# Mutational analysis of a nanobody designed against TK1334

The target was the UPF0200 protein TK1334 from Thermococci: MIVIVTGMPGSGKSKIVKEFEKRGFPSVSLGDIVREETLKRGLELTKENVAKVSIRLRQELGQNAVAKLAVEKVRALLKGSQVVVIDGVRSLDEVGTFRGAFPEENIIIVAVHTPPRQRFERLKARGRHDDPQTWEDFEERDWKELRFGIGGVIAMADYMLVNNGSREEYEAEVKKLVDEIISKL

The starting binder was a 123-residue nanobody: QWQLVESGGGLVQAGGSLRLSCTASGFTLETAELGWYRQTAGNEREWVAFIWNPPLKFYADSVKGRFTISRDNAKNTVYLQMNSLKPEDTAVYYCAAKRFYIVGGQRGNELYWGQGTPVTVSS

Predicted starting complex, target first:
């Protein structure tokens, strides 16, 4: 089984990934694949270097280069686990790559929705180096994700959680959803 | 009884074209996810093309711009149009259909494979 977890930045999708990990299931982040390749090439993890490596990978391995590298990692993990979680999928082309590569696997898309203003407040309060500090920066990041195609991935989800209430309510819904998905094994 | 039957394979010279067909009997392809895969001796099957529901089409990089997947629901058939064929396209080609269903409120799927049709591209 492969579980694709998707959502706009600040939606709380990481809670779903972490819940699967607590259950002993490994995860693969597409963003981490590009970061790992950046380090392998002897480059610092800067926004510029990661973007350059992402472009170079597409020149070397084609337009779905990151997804192709992820396929090999997922294949290896499936030898030792009944479930592998994929994070950082931003297009239907990437989903299609996984569906084509793993015809024998049940592939489930889980999306999380949180309204933009709540996502902005969460990211601003989180205060990571790359988190937006202004509404304009937040909006530019959201449009970048939409231009990549994340809206299509969200729209094609098998399961949808809405994270617009209390943390406790959302965490309970995450546990319930993960239990339901695992029951299909 | 249900089955997938491929046809249209054969020998062709490099730069040539073939059209593969895969017809289902005993079940409908209308809502199925459909794909073409190929296998060379001693290797695992690799995906070639895939139709997702709705009508989204995906291709392996090695075949983009040369191959076209399509479906005809009235004929319960999926096609692979292969143009500008290369010697590295030589393989046994398989069609696959993944049918989705709901039983007792639970989602499931079943995967069906064809018998394969050999394609040889000579240089």

The site on the target comprised a helical face running from Leu92 to Ala101, the following loop from Phe102 to Asn106, and neighbouring residues including Asn64, Lys68, Ile109 and Met156. In the starting complex, the nanobody's CDR2 covered the helical face, CDR1 reached Arg99, and CDR3 lay along the loop, with framework residues completing the interface. Residues are numbered sequentially along each chain, without an antibody numbering scheme. Every structure was computed, and every binding outcome came from a predicted assessment of the interface, with nothing measured. Each mutant was made from, and compared with, the best design at that point, termed the template.

## 1. N109L

The CDR3 mutation N109L improved predicted binding. Binder Asn109 had only grazed target Asn106, whereas leucine rested against Glu105. Binder Trp47 and Lys98 gained packing against target Thr97 and Pro103, respectively, although the salt bridge from binder Arg107 to target Asp158 was lost. The added packing apparently outweighed this loss, and the mutant became the template.

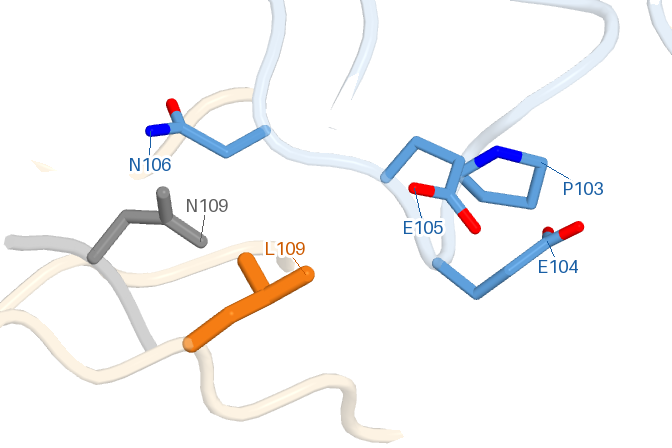
N109L beside target Pro103 to Asn106, with the old side chain in gray, the new one in orange and target residues in blue. Dashes in these pictures mark polar contacts in a single prediction; the text counts only contacts that most of the models share.

## 2. W52P

W52P, in CDR2, was predicted to bind far worse. Binder Trp52 had covered a largely hydrophobic patch formed by target Leu92, Val95, Arg99, Ile109 and Met156. The proline mutant could not be placed reliably on the target, probably because its small ring could not span this patch; it may also have distorted the loop.

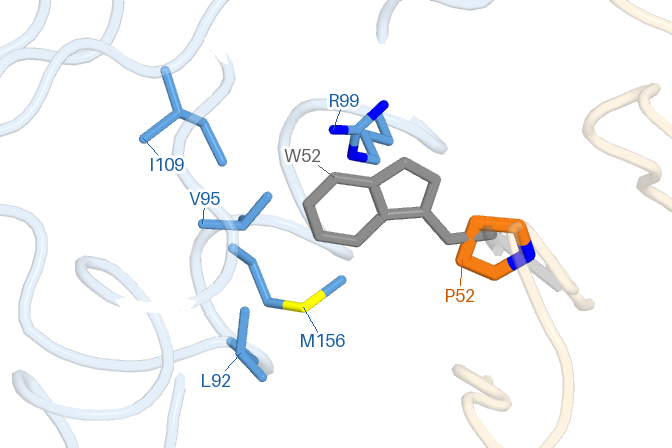
W52P with target Leu92, Val95, Arg99, Ile109 and Met156.

## 3. G108R

With G108R, in CDR3, the modelled interaction became stronger. Neither glycine nor arginine made a persistent contact with the target, so the contacts did not explain the gain. The mutation was carried forward alongside N109L.

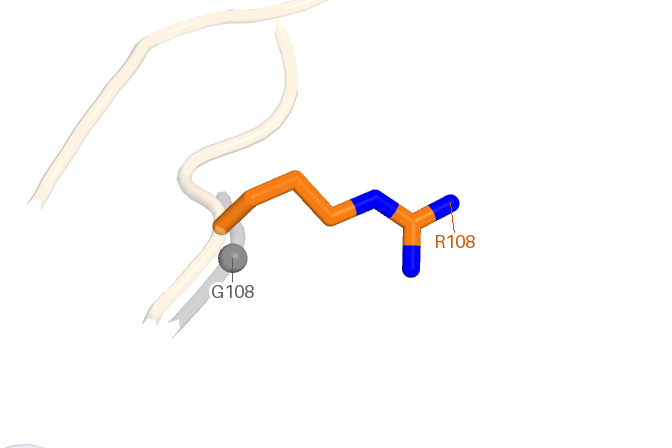
G108R, with no target residue near enough to be drawn.

## 4. L109N

The reversion L109N reduced predicted binding. The restored asparagine formed a hydrogen bond to target Asn106 in place of leucine's packing against Glu105, and binder Asp61 gained one to the backbone of target Asn64. These polar contacts seemed to be worth less than the nonpolar packing, and Leu109 was retained.

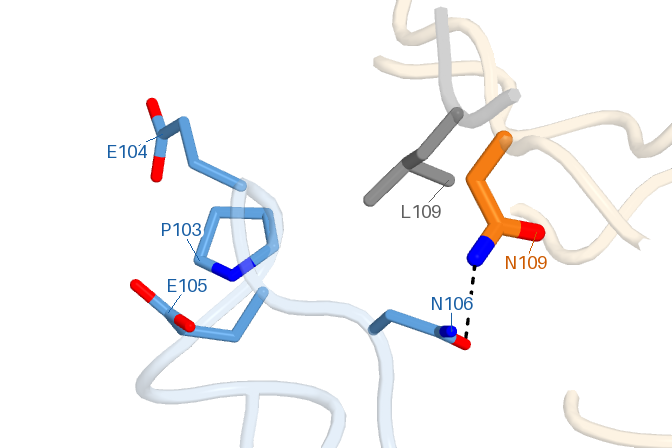
L109N next to target Glu105 and Asn106.

## 5. E33Y

E33Y, in CDR1, was expected to reduce affinity sharply. Binder Glu33 had formed a salt bridge with Arg99 on the target helix, and with tyrosine no dependable binding pose emerged. A neutral aromatic ring cannot supply the complementary charge, which was the likely cause.

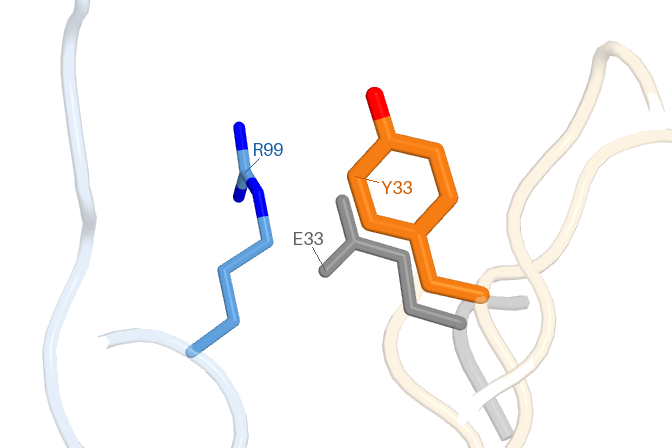
E33Y opposite target Arg99.

## 6. E33W

At the same position, E33W was predicted to be very harmful. It also removed the carboxylate that paired with target Arg99 and left the complex poorly defined. Although aromatic rings can stack against arginine, neither tryptophan nor tyrosine appeared able to substitute for the salt bridge.

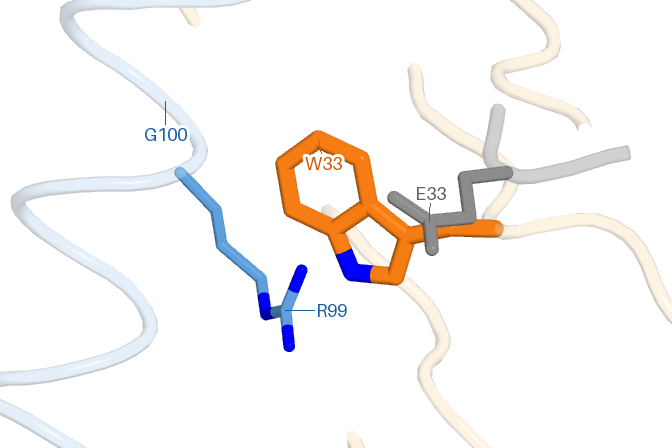
E33W with target Arg99 and Gly100.

## 7. L111H

The CDR3 mutant L111H was predicted to bind worse. Binder Leu111 had lain against target Pro103 and Glu104. Histidine kept the Glu104 contact and hydrogen-bonded to it, as did binder Trp113, but no longer reached Pro103; binder Trp47 also lost target Thr97. The new hydrogen bonds apparently did not repay the loss of nonpolar contact.

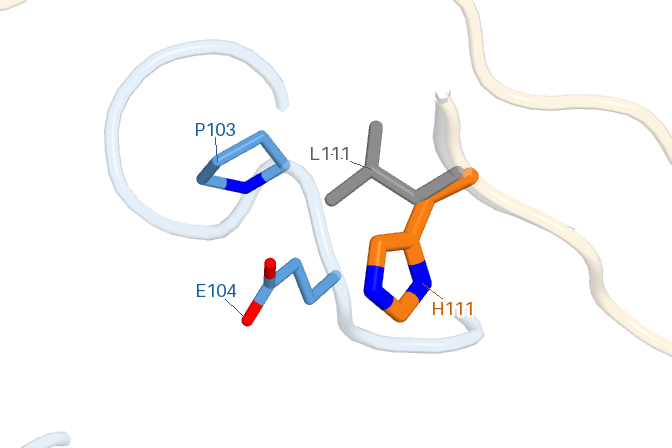
L111H beside target Pro103 and Glu104.

## 8. F58L

F58L, in CDR2, made the modelled interaction much weaker. Binder Phe58 had lain across target Leu92, Asp93 and Gly96, whereas leucine touched Gly96 and Thr97. Despite some new packing by binder Glu33 and Leu56, Trp47 lost target Thr97 and Trp52 lost target Ile109. A flat ring probably suited the helix surface exposed at Gly96 better than a branched side chain did.

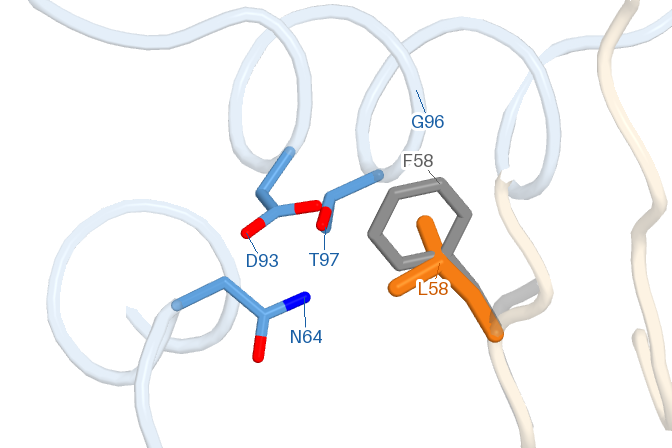
F58L, with the old binder laid onto the new pose, near target Asn64, Asp93, Gly96 and Thr97.

## 9. L111R

Predicted binding fell steeply with L111R. The leucine that had covered target Pro103 and Glu104 was gone, and the mutant had no trustworthy pose. Although arginine might in principle have paired with Glu104, this result and that for histidine suggested a preference for a nonpolar side chain here.

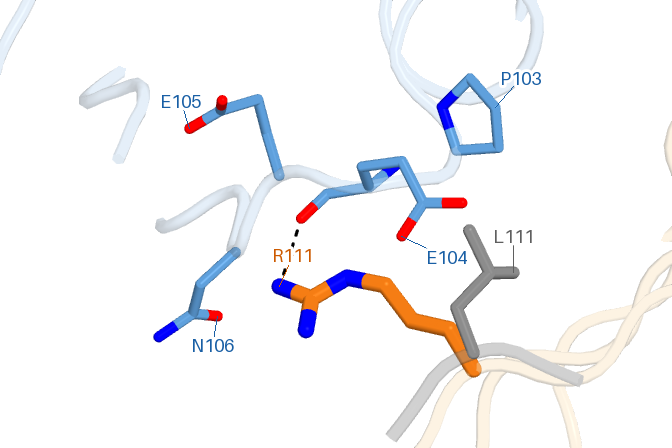
L111R alongside the target loop from Pro103 to Asn106.

## 10. L109E

L109E was expected to lower affinity greatly. Glutamate lay against target Asn106 instead of Glu105, and binder Lys98 lost its packing against target Pro103. Placing a negative charge near target Glu104 and Glu105 probably added repulsion, which would explain why it fared worse than asparagine.

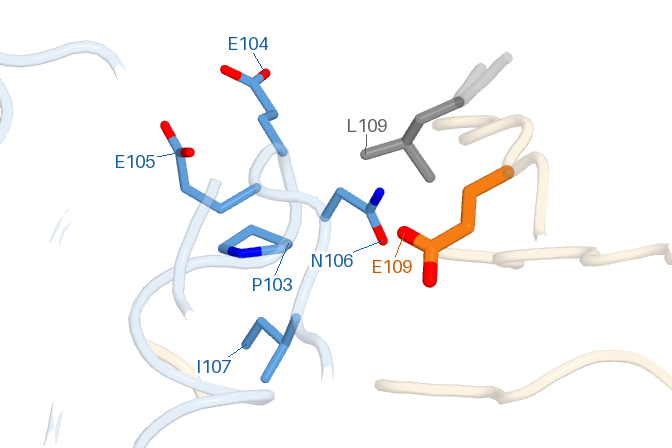
L109E with target residues Pro103 to Ile107.

## 11. K98M

The CDR3 mutation K98M was predicted to be severely harmful. Binder Lys98 had touched target Pro103 and hydrogen-bonded to the backbone of Pro103 and Glu105, while lying close to the like charge of Arg99. Methionine removed that charge, but the binder could no longer be positioned with confidence. The backbone hydrogen bonds presumably mattered more than any repulsion.

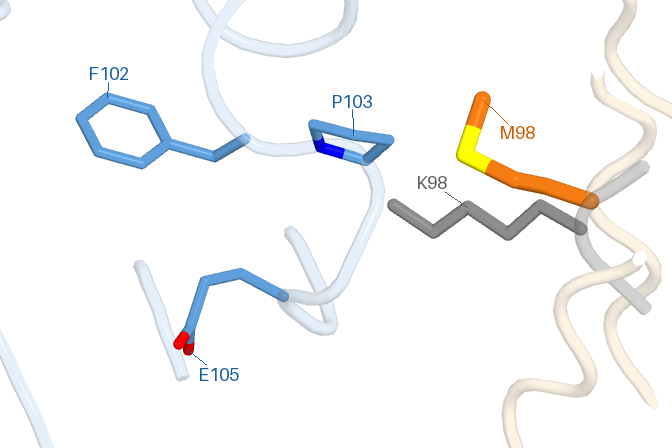
K98M near target Phe102, Pro103 and Glu105.

## 12. F50Y

The CDR2 mutant F50Y was predicted to bind better. Tyrosine preserved phenylalanine's contact with target Arg99 and extended it to Gly100, while binder Asp61 gained hydrogen bonds to the backbone and side chain of target Asn64. The added hydroxyl made no identified hydrogen bond to the target, so the benefit may have come from a closer overall fit. F50Y joined G108R/N109L in the template.

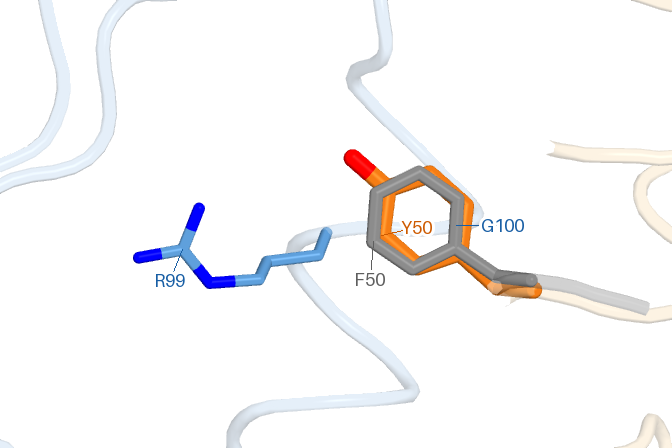
F50Y against target Arg99 and Gly100.

## 13. F58R

F58R greatly reduced predicted binding. Arginine retained phenylalanine's contacts with target Leu92, Asp93 and Gly96 and added a salt bridge to Asp93. However, binder Trp52 gained target Gly96 while losing Leu92, Val95 and Ile109. The new charge pair thus seemed to come at the expense of more valuable hydrophobic packing nearby.

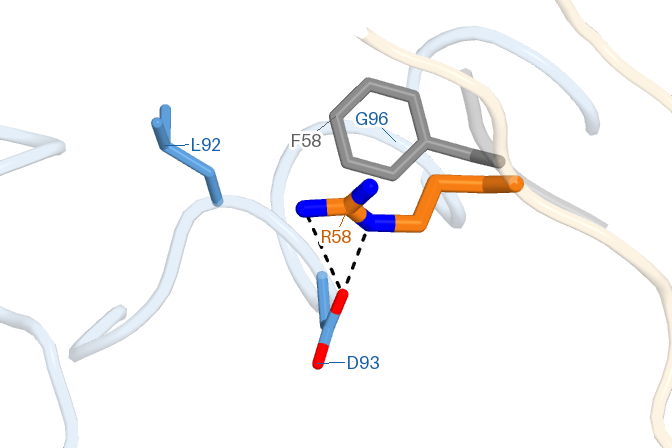
F58R with target Leu92, Asp93 and Gly96.

## 14. Y50D

With Y50D, the modelled interaction became far weaker. Binder Tyr50 had covered target Arg99 and Gly100, and the aspartate mutant gave no reliable arrangement of the two proteins. Its charge complemented Arg99, but so short a side chain probably could not replace the surface of an aromatic ring.

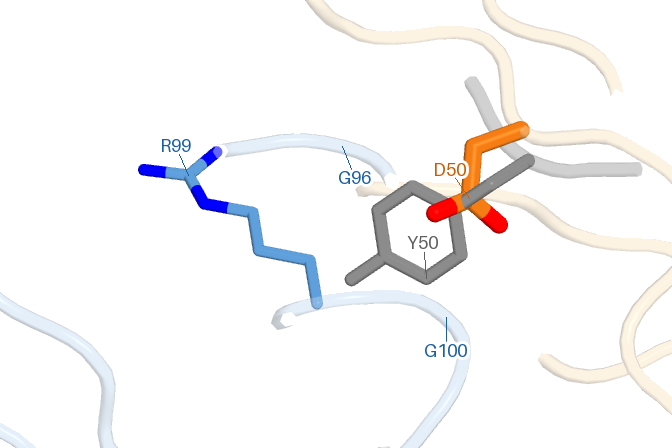
Y50D near target Gly96, Arg99 and Gly100.

## 15. Y50W

Y50W left predicted binding essentially unchanged. Tryptophan kept the contact with target Arg99 and reached Pro103 instead of Gly100. Binder Leu109 gained contact with target Glu104, while binder Asp61 lost its hydrogen bond to the side chain of target Asn64. The position appeared to accommodate a larger ring without benefit, and Tyr50 remained in the template.

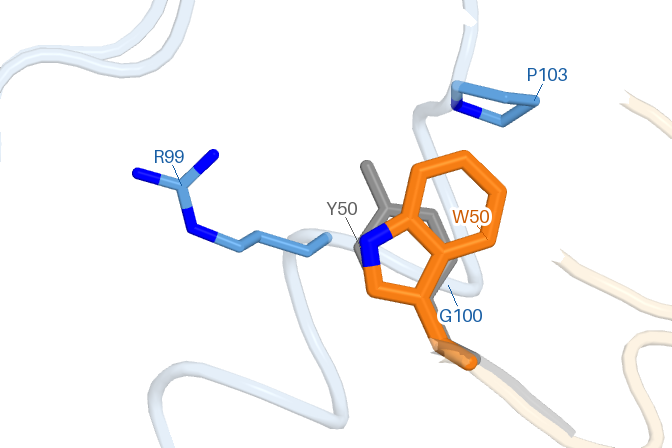
Y50W beside target Arg99, Gly100 and Pro103.

## 16. W52F

The W52F mutant was predicted to bind much worse. Phenylalanine kept only target Arg99, relinquishing tryptophan's contacts with Leu92, Val95, Ile109 and Met156. A new hydrogen bond from binder Lys98 to the backbone of target Phe102 did not compensate. Aromatic character alone seemed insufficient without the reach of the larger indole ring.

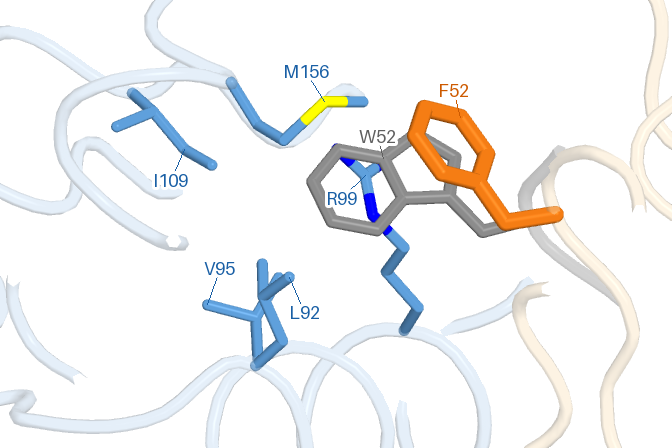
W52F with target Leu92, Val95, Arg99, Ile109 and Met156.

## 17. E33S

E33S was expected to cause a large loss of affinity. Serine gave up the salt bridge to target Arg99 and made no lasting contact of its own. Because a small residue fared poorly here, as the bulky ones had, loss of the negative charge was a better common explanation than crowding.

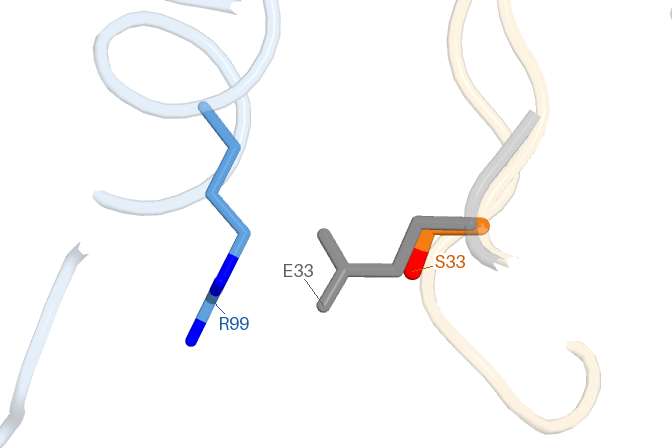
E33S opposite target Arg99.

## 18. L109T

L109T weakened the modelled interaction. In this template binder Leu109 rested against target Asn106, whereas threonine made no consistent contact. The shorter, more polar side chain probably could not pack against the loop, and leucine was kept.

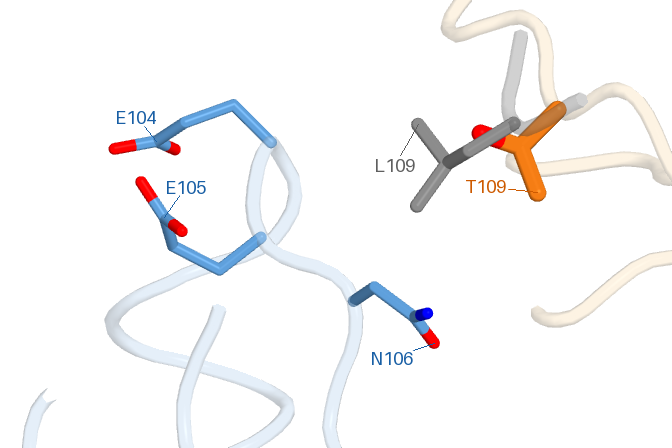
L109T near target Glu104, Glu105 and Asn106.

## The resulting design and the preferences of the site

The best design, F50Y/G108R/N109L, had a confidently modelled interface and was predicted to bind far better than the starting nanobody.

Its sequence was: QWQLVESGGGLVQAGGSLRLSCTASGFTLETAELGWYRQTAGNEREWVAYIWNPPLKFYADSVKGRFTISRDNAKNTVYLQMNSLKPEDTAVYYCAAKRFYIVGGQRRLELYWGQGTPVTVSS

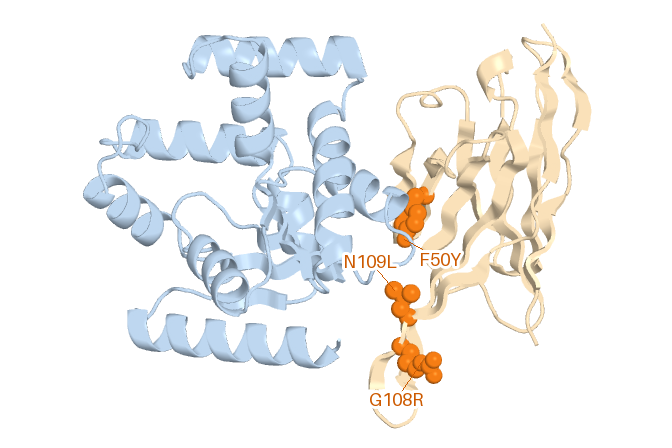
The whole final complex, with the target in pale blue, the binder in pale orange and the F50Y/G108R/N109L side chains as orange spheres.

On the target helix, the predictions favoured aromatic packing together with a specific charge pair. The binder did best with tryptophan at 52 to span the hydrophobic patch, phenylalanine at 58 over target Gly96, tyrosine or tryptophan at 50 against target Arg99, and glutamate at 33 to pair with that arginine.

Along the target loop, they favoured binder Lys98 for hydrogen bonds to the backbone, with leucines at 109 and 111 for nonpolar contact despite the loop's acidic residues. Arginine was preferred to glycine at binder position 108, for reasons the contacts did not reveal. The framework residues Tyr37, Trp47, Asp61 and Trp113 also touched the target, but were not varied.

The predictions argued against removing the charge at binder position 33 or 98, shrinking the ring at 52, abandoning the aromatic ring at 50 or 58, and placing polar residues at 109 or 111, particularly glutamate at 109 and arginine at 111. At this site, a new hydrogen bond or salt bridge was not predicted to help when it displaced existing nonpolar packing.